Researcher: A histidine sits between acidic and nonpolar side chains on the helices of our target, a hemerythrin domain-containing protein from unclassified Gemmatimonadota.

The target sequence: MKRHRKAPPKGRGVPRISEQHQELRHALELIDATEDLTRLVPLLQGLRGDLAAHFADEEGEDGLAQAVGPAAPHHLRRLEALLAEHAQLLASLDDVIERGDALLDGSVKQVVDDARALTRRLARHEAAETALLTDAVYSDIGGG

The starting 64-residue minibinder: MRNFLRGLAKVAADMSPKEAYNMFDYLENRGGGSSRFRRTISAAKRAAKRGDKSAIIRILRKAA

Modelled complex:
Amino acid sequence: MKRHRKAPPKGRGVPRISEQHQELRHALELIDATEDLTRLVPLLQGLRGDLAAHFADEEGEDGLAQAVGPAAPHHLRRLEALLAEHAQLLASLDDVIERGDALLDGSVKQVVDDARALTRRLARHEAAETALLTDAVYSDIGGG
Amino acid sequence: MRNFLRGLAKVAADMSPKEAYNMFDYLENRGGGSSRFRRTISAAKRAAKRGDKSAIIRILRKAA
Repeated sequence: MKRHRKAPPKGRGVPRISEQHQELRHALELIDATEDLTRLVPLLQGLRGDLAAHFADEEGEDGLAQAVGPAAPHHLRRLEALLAEHAQLLASLDDVIERGDALLDGSVKQVVDDARALTRRLARHEAAETALLTDAVYSDIGGG
Repeated sequence: MRNFLRGLAKVAADMSPKEAYNMFDYLENRGGGSSRFRRTISAAKRAAKRGDKSAIIRILRKAA
């Protein structure tokens, strides 16, 4: 039996949009709790794609306009303001990501990488000193 | 949430299994979201508990 007799009920996208809000809340809470820039930037990059898709769903044919309906012009102005905010929010997110990427590509990543290279050098240096001291002490024992 | 799961995979790759476990446990305890999202987080948490980082990445990318 096929379902082709009439248009979907008003508000058809509401459960999907509601699920998206719940998942976005989880993402936002994790991001808010994330202090490490090397972790924060990839999470924001992931959020950006999903947020854009979520906003497109809200702006689309089965989105918020359909769910609110044509009933009151006052609600439509509130809806329009919220939809216009979408572009502003994405632009702000892009700015934060760009600034985070620049910091990571530049000084933060370079310092972390340089520190790791230095610790390896220090470890090899200490080991070489220990070997030299050991060789010098024990070489005198055998022959004099 | 496909892109967020990809972000999680990148973050988890640079975490210890214990850190990854704590991150997934945090997400799981918030509740809500789609069944697919919750199952993905729960599976990734179990993989982190057994220390299987390749499984973590595979689970997150497959769901993404």

How do they meet?

Modeller: Every structure and binding change here is a computed prediction, with no laboratory measurement behind it. The binder's first helix lies along target Arg39, Pro42, Leu43 and Asp50. Its second helix and the following loop cover that histidine, His26, and nearby target Gln22, Glu23, Glu29 and Leu30.

Researcher: Is binding preserved, improved or reduced by the binder edit Arg2→Pro?

Modeller: Improved, in the prediction. Arginine's backbone hydrogen bond to target Asp50 gives way to a glancing contact. Proline often suits the start of a helix, so it may steady this one. This becomes the parent sequence, on which further edits build.

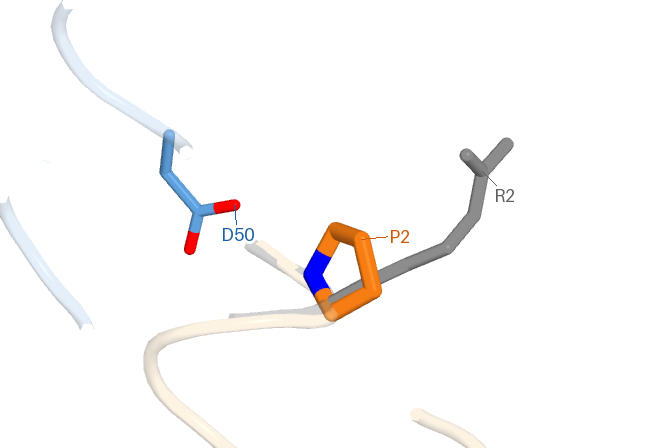
Arg2→Pro beside target Asp50, with the old side chain gray, the new one orange and target residues blue. Throughout, dashed lines are the polar contacts of just the one model drawn; the text counts only contacts that most of the models share.

Researcher: Do Phe4→Tyr and Asp14→Gln tighten or loosen the modelled complex?

Modeller: They loosen it greatly, leaving no reliable predicted pose. In the first helix, Phe4 rested against target Ala27 and Leu43, while Asp14 had no steady contact. A hydroxyl may suit that nonpolar patch poorly, but this trial cannot separate the edits.

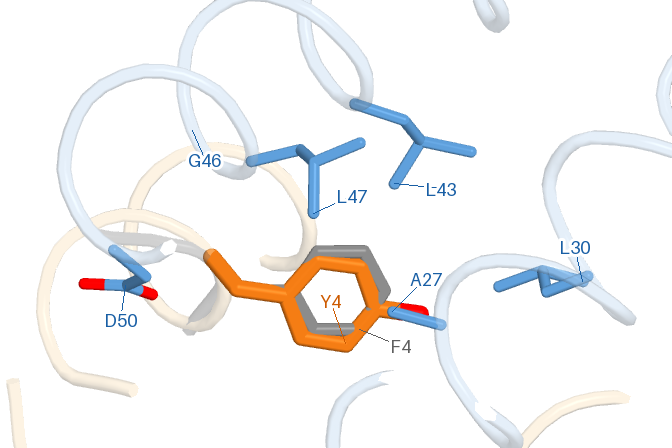
Phe4→Tyr near target Ala27, Leu43 and Asp50.

Researcher: What consequence do Pro2→His and Gly32→Tyr have?

Modeller: Predicted binding becomes much weaker, and the binder's placement is uncertain. Pro2 only grazed target Asp50, as the loop's Gly32 did target Gln22 and His26. Such light contacts explain little; backbone shape may matter more.

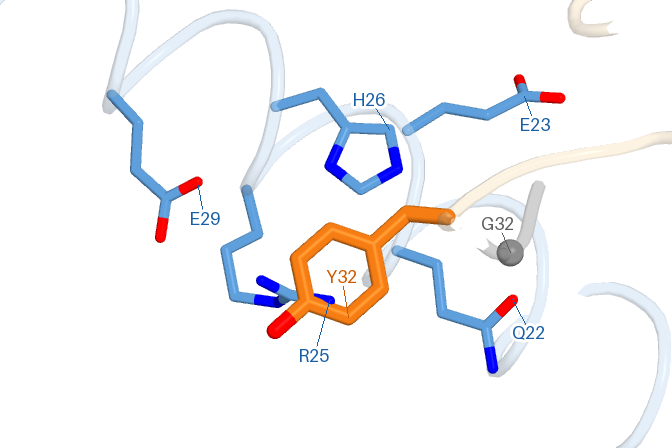
Gly32→Tyr, overlaid on the parent's pose near target Gln22 and His26.

Researcher: Would Phe4→Val, Glu19→Tyr and Arg30→Phe make the binder better?

Modeller: Probably not; it looks far worse, with no dependable pose. The edits shrink the side chain facing target Ala27 and Leu43, and remove the charges that paired binder Glu19 with target Arg39 and binder Arg30 with target Glu29. Their separate effects are unknown.

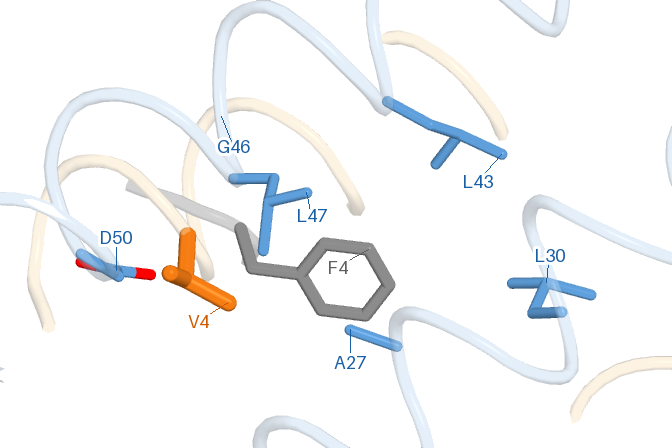
Phe4→Val, overlaid on the parent's pose near target Ala27, Leu30 and Leu43.

Researcher: How does binding fare after Val11→Asp and Leu27→Gln?

Modeller: It is predicted to fall sharply, and no convincing complex emerges. Val11 nestled against target Arg39, Pro42 and Leu43, and Leu27 against target His26 and Leu30. Polar replacements plausibly cover these largely nonpolar surfaces badly.

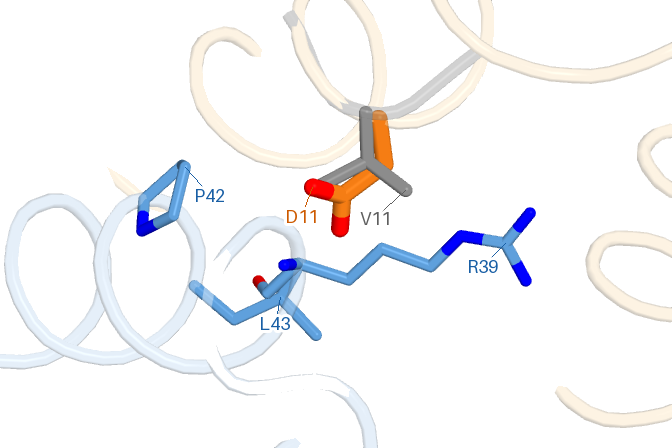
Val11→Asp, overlaid on the parent's pose near target Arg39, Pro42 and Leu43.

Researcher: Do Tyr26→Leu and Phe37→Tyr tighten or loosen the complex?

Modeller: They tighten the modelled complex. Leu26, in the binder's second helix, keeps tyrosine's contact with target Leu30 but gives up target Glu29, including a hydrogen bond to its backbone. Tyr37, in the third helix, meets target Glu23 as phenylalanine did. These contacts don't explain the gain. Both edits join the parent sequence.

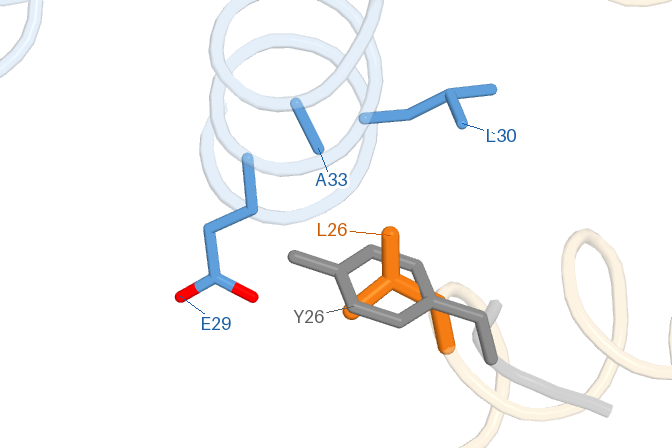
Tyr26→Leu beside target Glu29, Leu30 and Ala33.

Researcher: What effect does Leu27→Ile have on binding?

Modeller: Essentially none is predicted. Isoleucine still touches target His26, though it loses the backbone hydrogen bond there and the contact with target Leu30. A similar nonpolar side chain seems tolerable. The parent sequence stays.

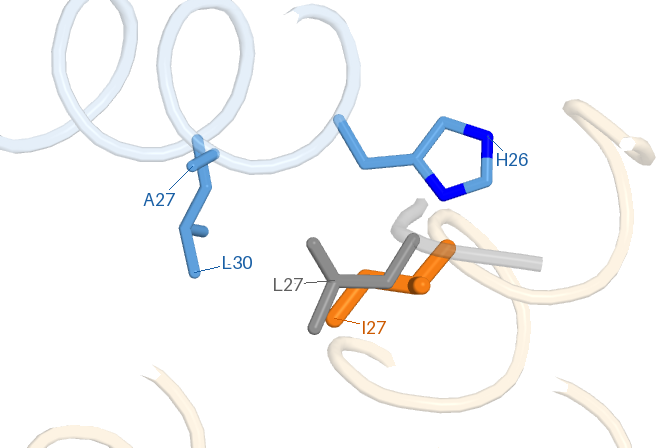
Leu27→Ile beside target His26, Ala27 and Leu30.

Researcher: Would Gly7→Gln, Leu8→Phe and Tyr37→Trp make the binder better?

Modeller: Probably not; it looks about unchanged. Positions 7 and 8 only skimmed the target; now Gln7 lies against target Pro42 and Gly46, and Phe8 against target Leu30 and Leu43. Trp37 keeps target Glu23, and binder Phe4 gains target Leu30 and Ile31. The added contact brings no predicted benefit, so the edits are dropped.

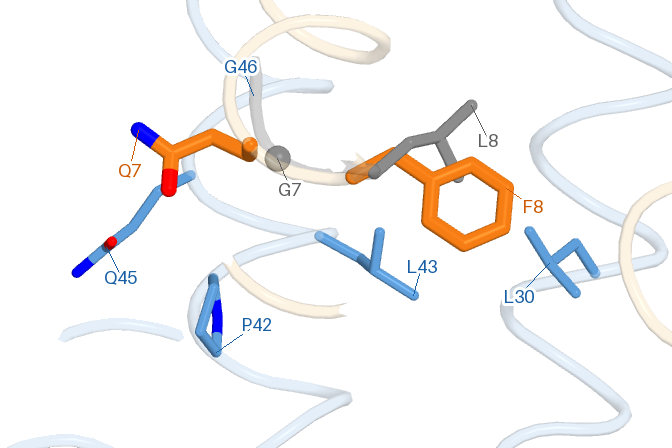
Gly7→Gln and Leu8→Phe near target Leu30, Pro42, Leu43 and Gly46.

Researcher: Is binding preserved, improved or reduced following Leu26→Met?

Modeller: Preserved, by prediction. Methionine keeps target Leu30 and also reaches target Glu29, without evident advantage. The parent sequence retains leucine.

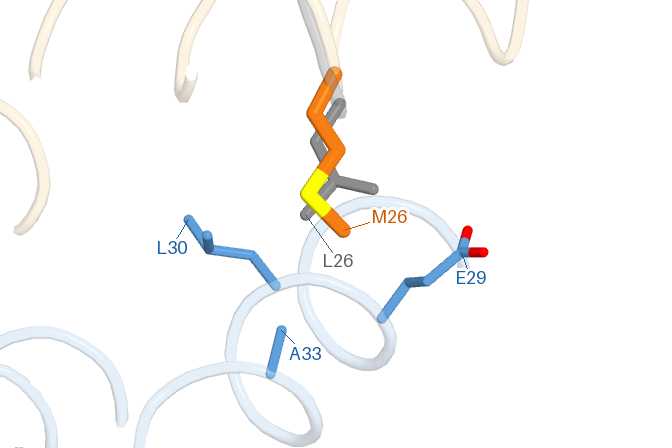
Leu26→Met beside target Glu29, Leu30 and Ala33.

Researcher: Do Arg30→Tyr and Gly33→His tighten or loosen the complex?

Modeller: They loosen the computed complex considerably. In the binder's loop, Tyr30 leans on target His26 and Glu29 but forfeits the salt bridge to the latter. His33 trades glycine's backbone hydrogen bond to target Gln22 for a bond to target His26, and binder Ser34 loses its backbone bond to target Glu23. The rings may distort the loop.

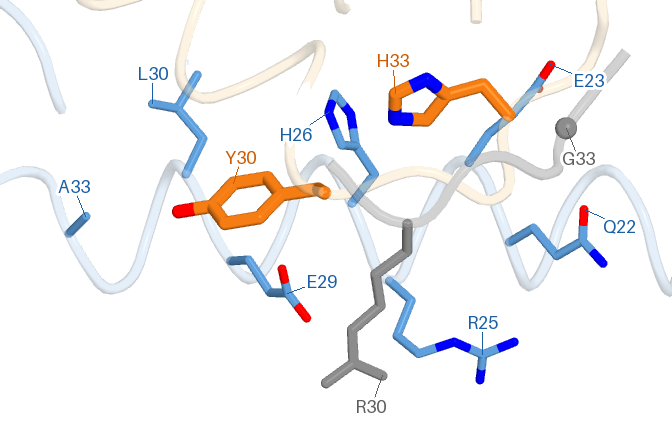
Arg30→Tyr and Gly33→His near target Gln22, Glu23, His26 and Glu29.

Researcher: What consequence does Phe4→Tyr have alone?

Modeller: Predicted binding becomes much weaker. Tyrosine keeps target Ala27 and the backbone bond to target Asp50 but loses target Leu43, while binder Asn3 loses target Gly49. Binder Asp14 gains a salt bridge to target Arg39, yet nears the like-charged target Asp36. Adding only a hydroxyl does the damage, perhaps because burying it among nonpolar residues is costly.

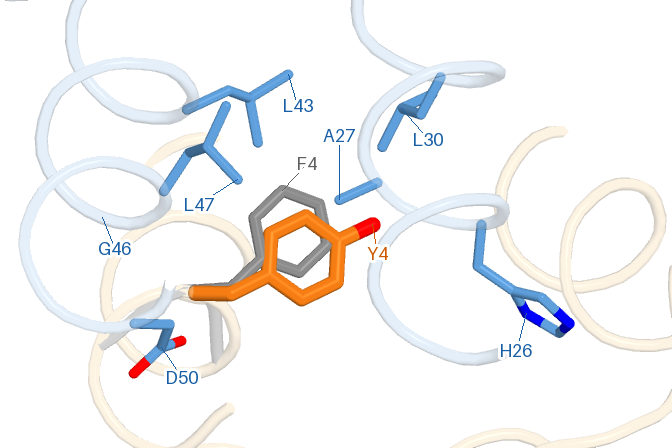
Phe4→Tyr among target Ala27, Leu30, Leu43 and Asp50.

Researcher: Would Asp14→Ser and Gly31→Pro make the binder better?

Modeller: Probably, yes. Position 14 still just brushes target Arg39, and Pro31 keeps glycine's backbone hydrogen bond to target His26. Binder Arg30 gains its own backbone bond to that histidine, and binder Leu26 reaches target Glu29. Proline may stiffen the loop usefully, though serine could contribute. Both are carried forward.

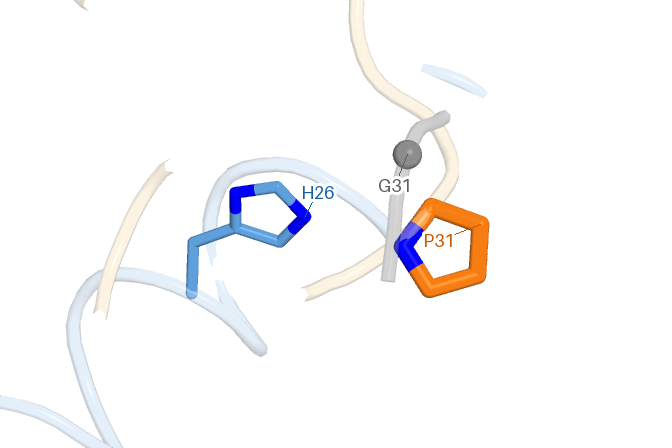
Gly31→Pro beside target His26.

Researcher: How does binding fare with Lys10→Ile, Arg30→Asn and Gly32→Leu?

Modeller: It is greatly reduced in the prediction. Ile10 keeps target Pro42, and Leu32 presses on target Gln22, which glycine only grazed. The shorter Asn30 holds target His26 but loses target Glu29, as does binder Leu26. Binder Pro31 and Tyr37 lose hydrogen bonds to target His26, suggesting a displaced loop, with no single edit implicated.

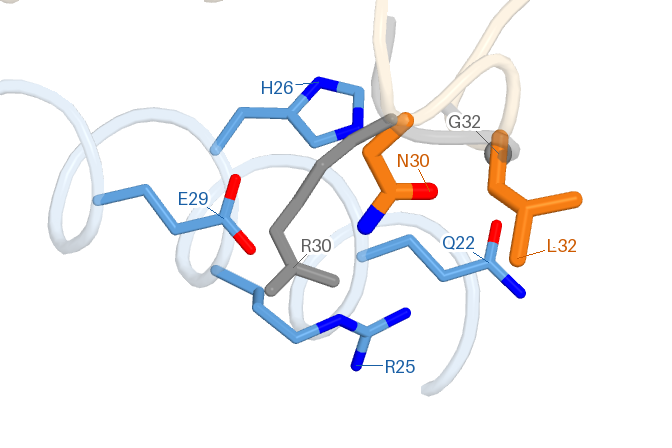
Arg30→Asn and Gly32→Leu near target Gln22, His26 and Glu29.

Researcher: Does Gly33→Asn tighten or loosen the complex?

Modeller: It loosens the modelled complex. Asparagine touches target Glu23 and hydrogen-bonds to target His26, but the backbone bond to target Gln22 goes. Binder Leu27 loses target His26 and binder Leu26 loses target Glu29, although binder Phe4 gains contacts. Histidine here made a similar exchange, so a side chain may pull the loop out of position.

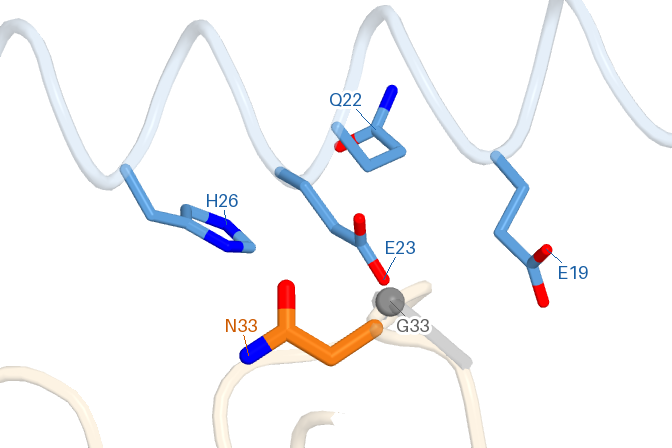
Gly33→Asn near target Gln22, Glu23 and His26.

Researcher: What do Val11→Gln and Arg38→Tyr do to binding?

Modeller: It is expected to become far weaker, with no trustworthy pose. Val11 sat against target Arg39, Pro42 and Leu43, whereas Arg38, in the third helix, scarcely reached target His26. Polarity at position 11 is again a suspect, though neither trial isolates it.

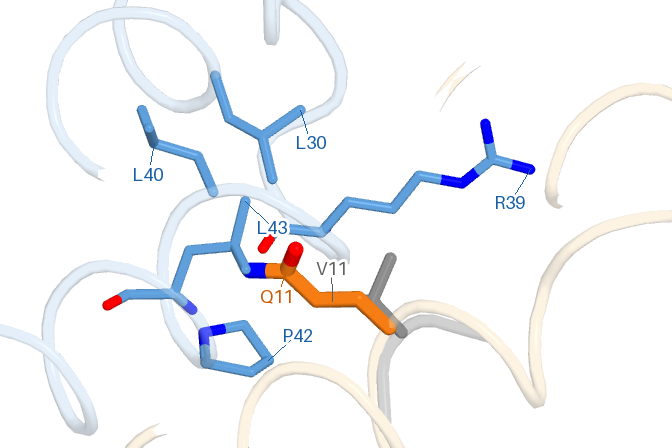
Val11→Gln, overlaid on the parent's pose near target Arg39, Pro42 and Leu43.

Researcher: Would Arg30→Gln make the binder better?

Modeller: Probably, yes. Glutamine surrenders the salt bridge to target Glu29 but still lies against it and target His26, keeping the backbone bond to the histidine. Binder Phe4 gains target Leu30. Shedding positive charge near target Arg25 may help; tyrosine and asparagine also shed it, but alongside other edits. Gln30 enters the parent sequence.

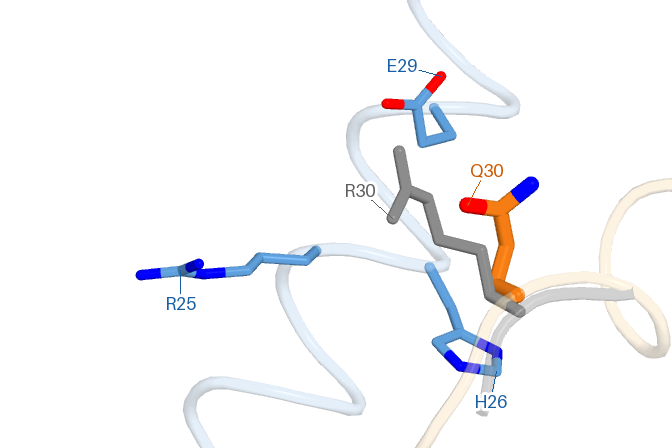
Arg30→Gln beside target Arg25, His26 and Glu29.

Researcher: Is binding preserved, improved or reduced following Asn29→Arg, Ser35→Pro and Ser54→Arg?

Modeller: Improved, as computed, and all three are kept. None of these positions had a steady target contact, and now only Pro35 grazes target Glu19. The contacts offer no explanation; proline might settle the start of the third helix, or the arginines might complement the acidic site from a distance.

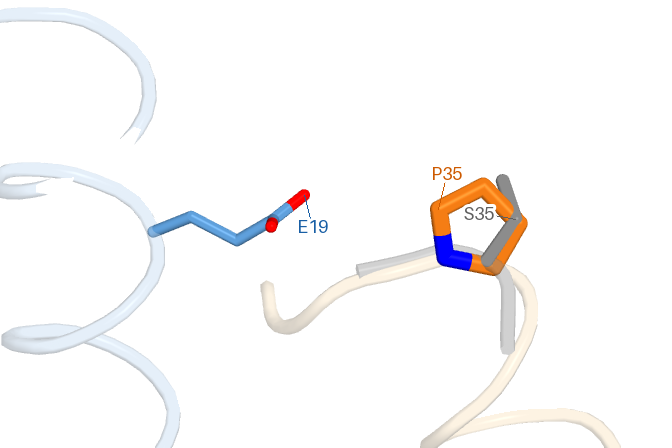
Ser35→Pro near target Glu19.

Researcher: Which design is best overall?

Modeller: That one, with a confidently modelled interface and far better predicted binding than the start. It carries Arg2→Pro, Asp14→Ser, Tyr26→Leu, Asn29→Arg, Arg30→Gln, Gly31→Pro, Ser35→Pro, Phe37→Tyr and Ser54→Arg.

Its sequence: MPNFLRGLAKVAASMSPKEAYNMFDLLERQPGGSPRYRRTISAAKRAAKRGDKRAIIRILRKAA

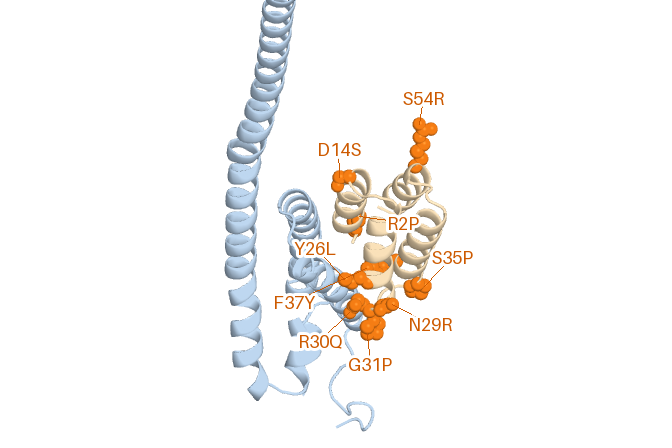
The whole final complex, with the target pale blue, the binder pale orange and side chains that differ from the start as orange spheres.

Researcher: What does this target want from a binder?

Modeller: The predictions favor nonpolar cover for target Ala27, Leu30, Pro42 and Leu43, supplied by binder Phe4, Val11 and Met23, with leucine or methionine at 26 and leucine or isoleucine at 27. Polar contacts frame that patch: binder Asn3 hydrogen-bonds to target Asp50, binder Ser34 bonds to target Glu23, and binder Glu19 pairs with target Arg39.

Around target His26, they favor backbone hydrogen bonds involving binder Leu27, Gln30 and Pro31, with binder Tyr37 bonding alongside and binder Gly33 holding target Gln22. Prolines at binder positions 2, 31 and 35 accompany gains, though only the first is isolated.

They argue against tyrosine at binder position 4, a side chain at 33 and, less certainly, polar residues at 11 or bulk at 32. Extra contacts alone do not ensure better predicted binding.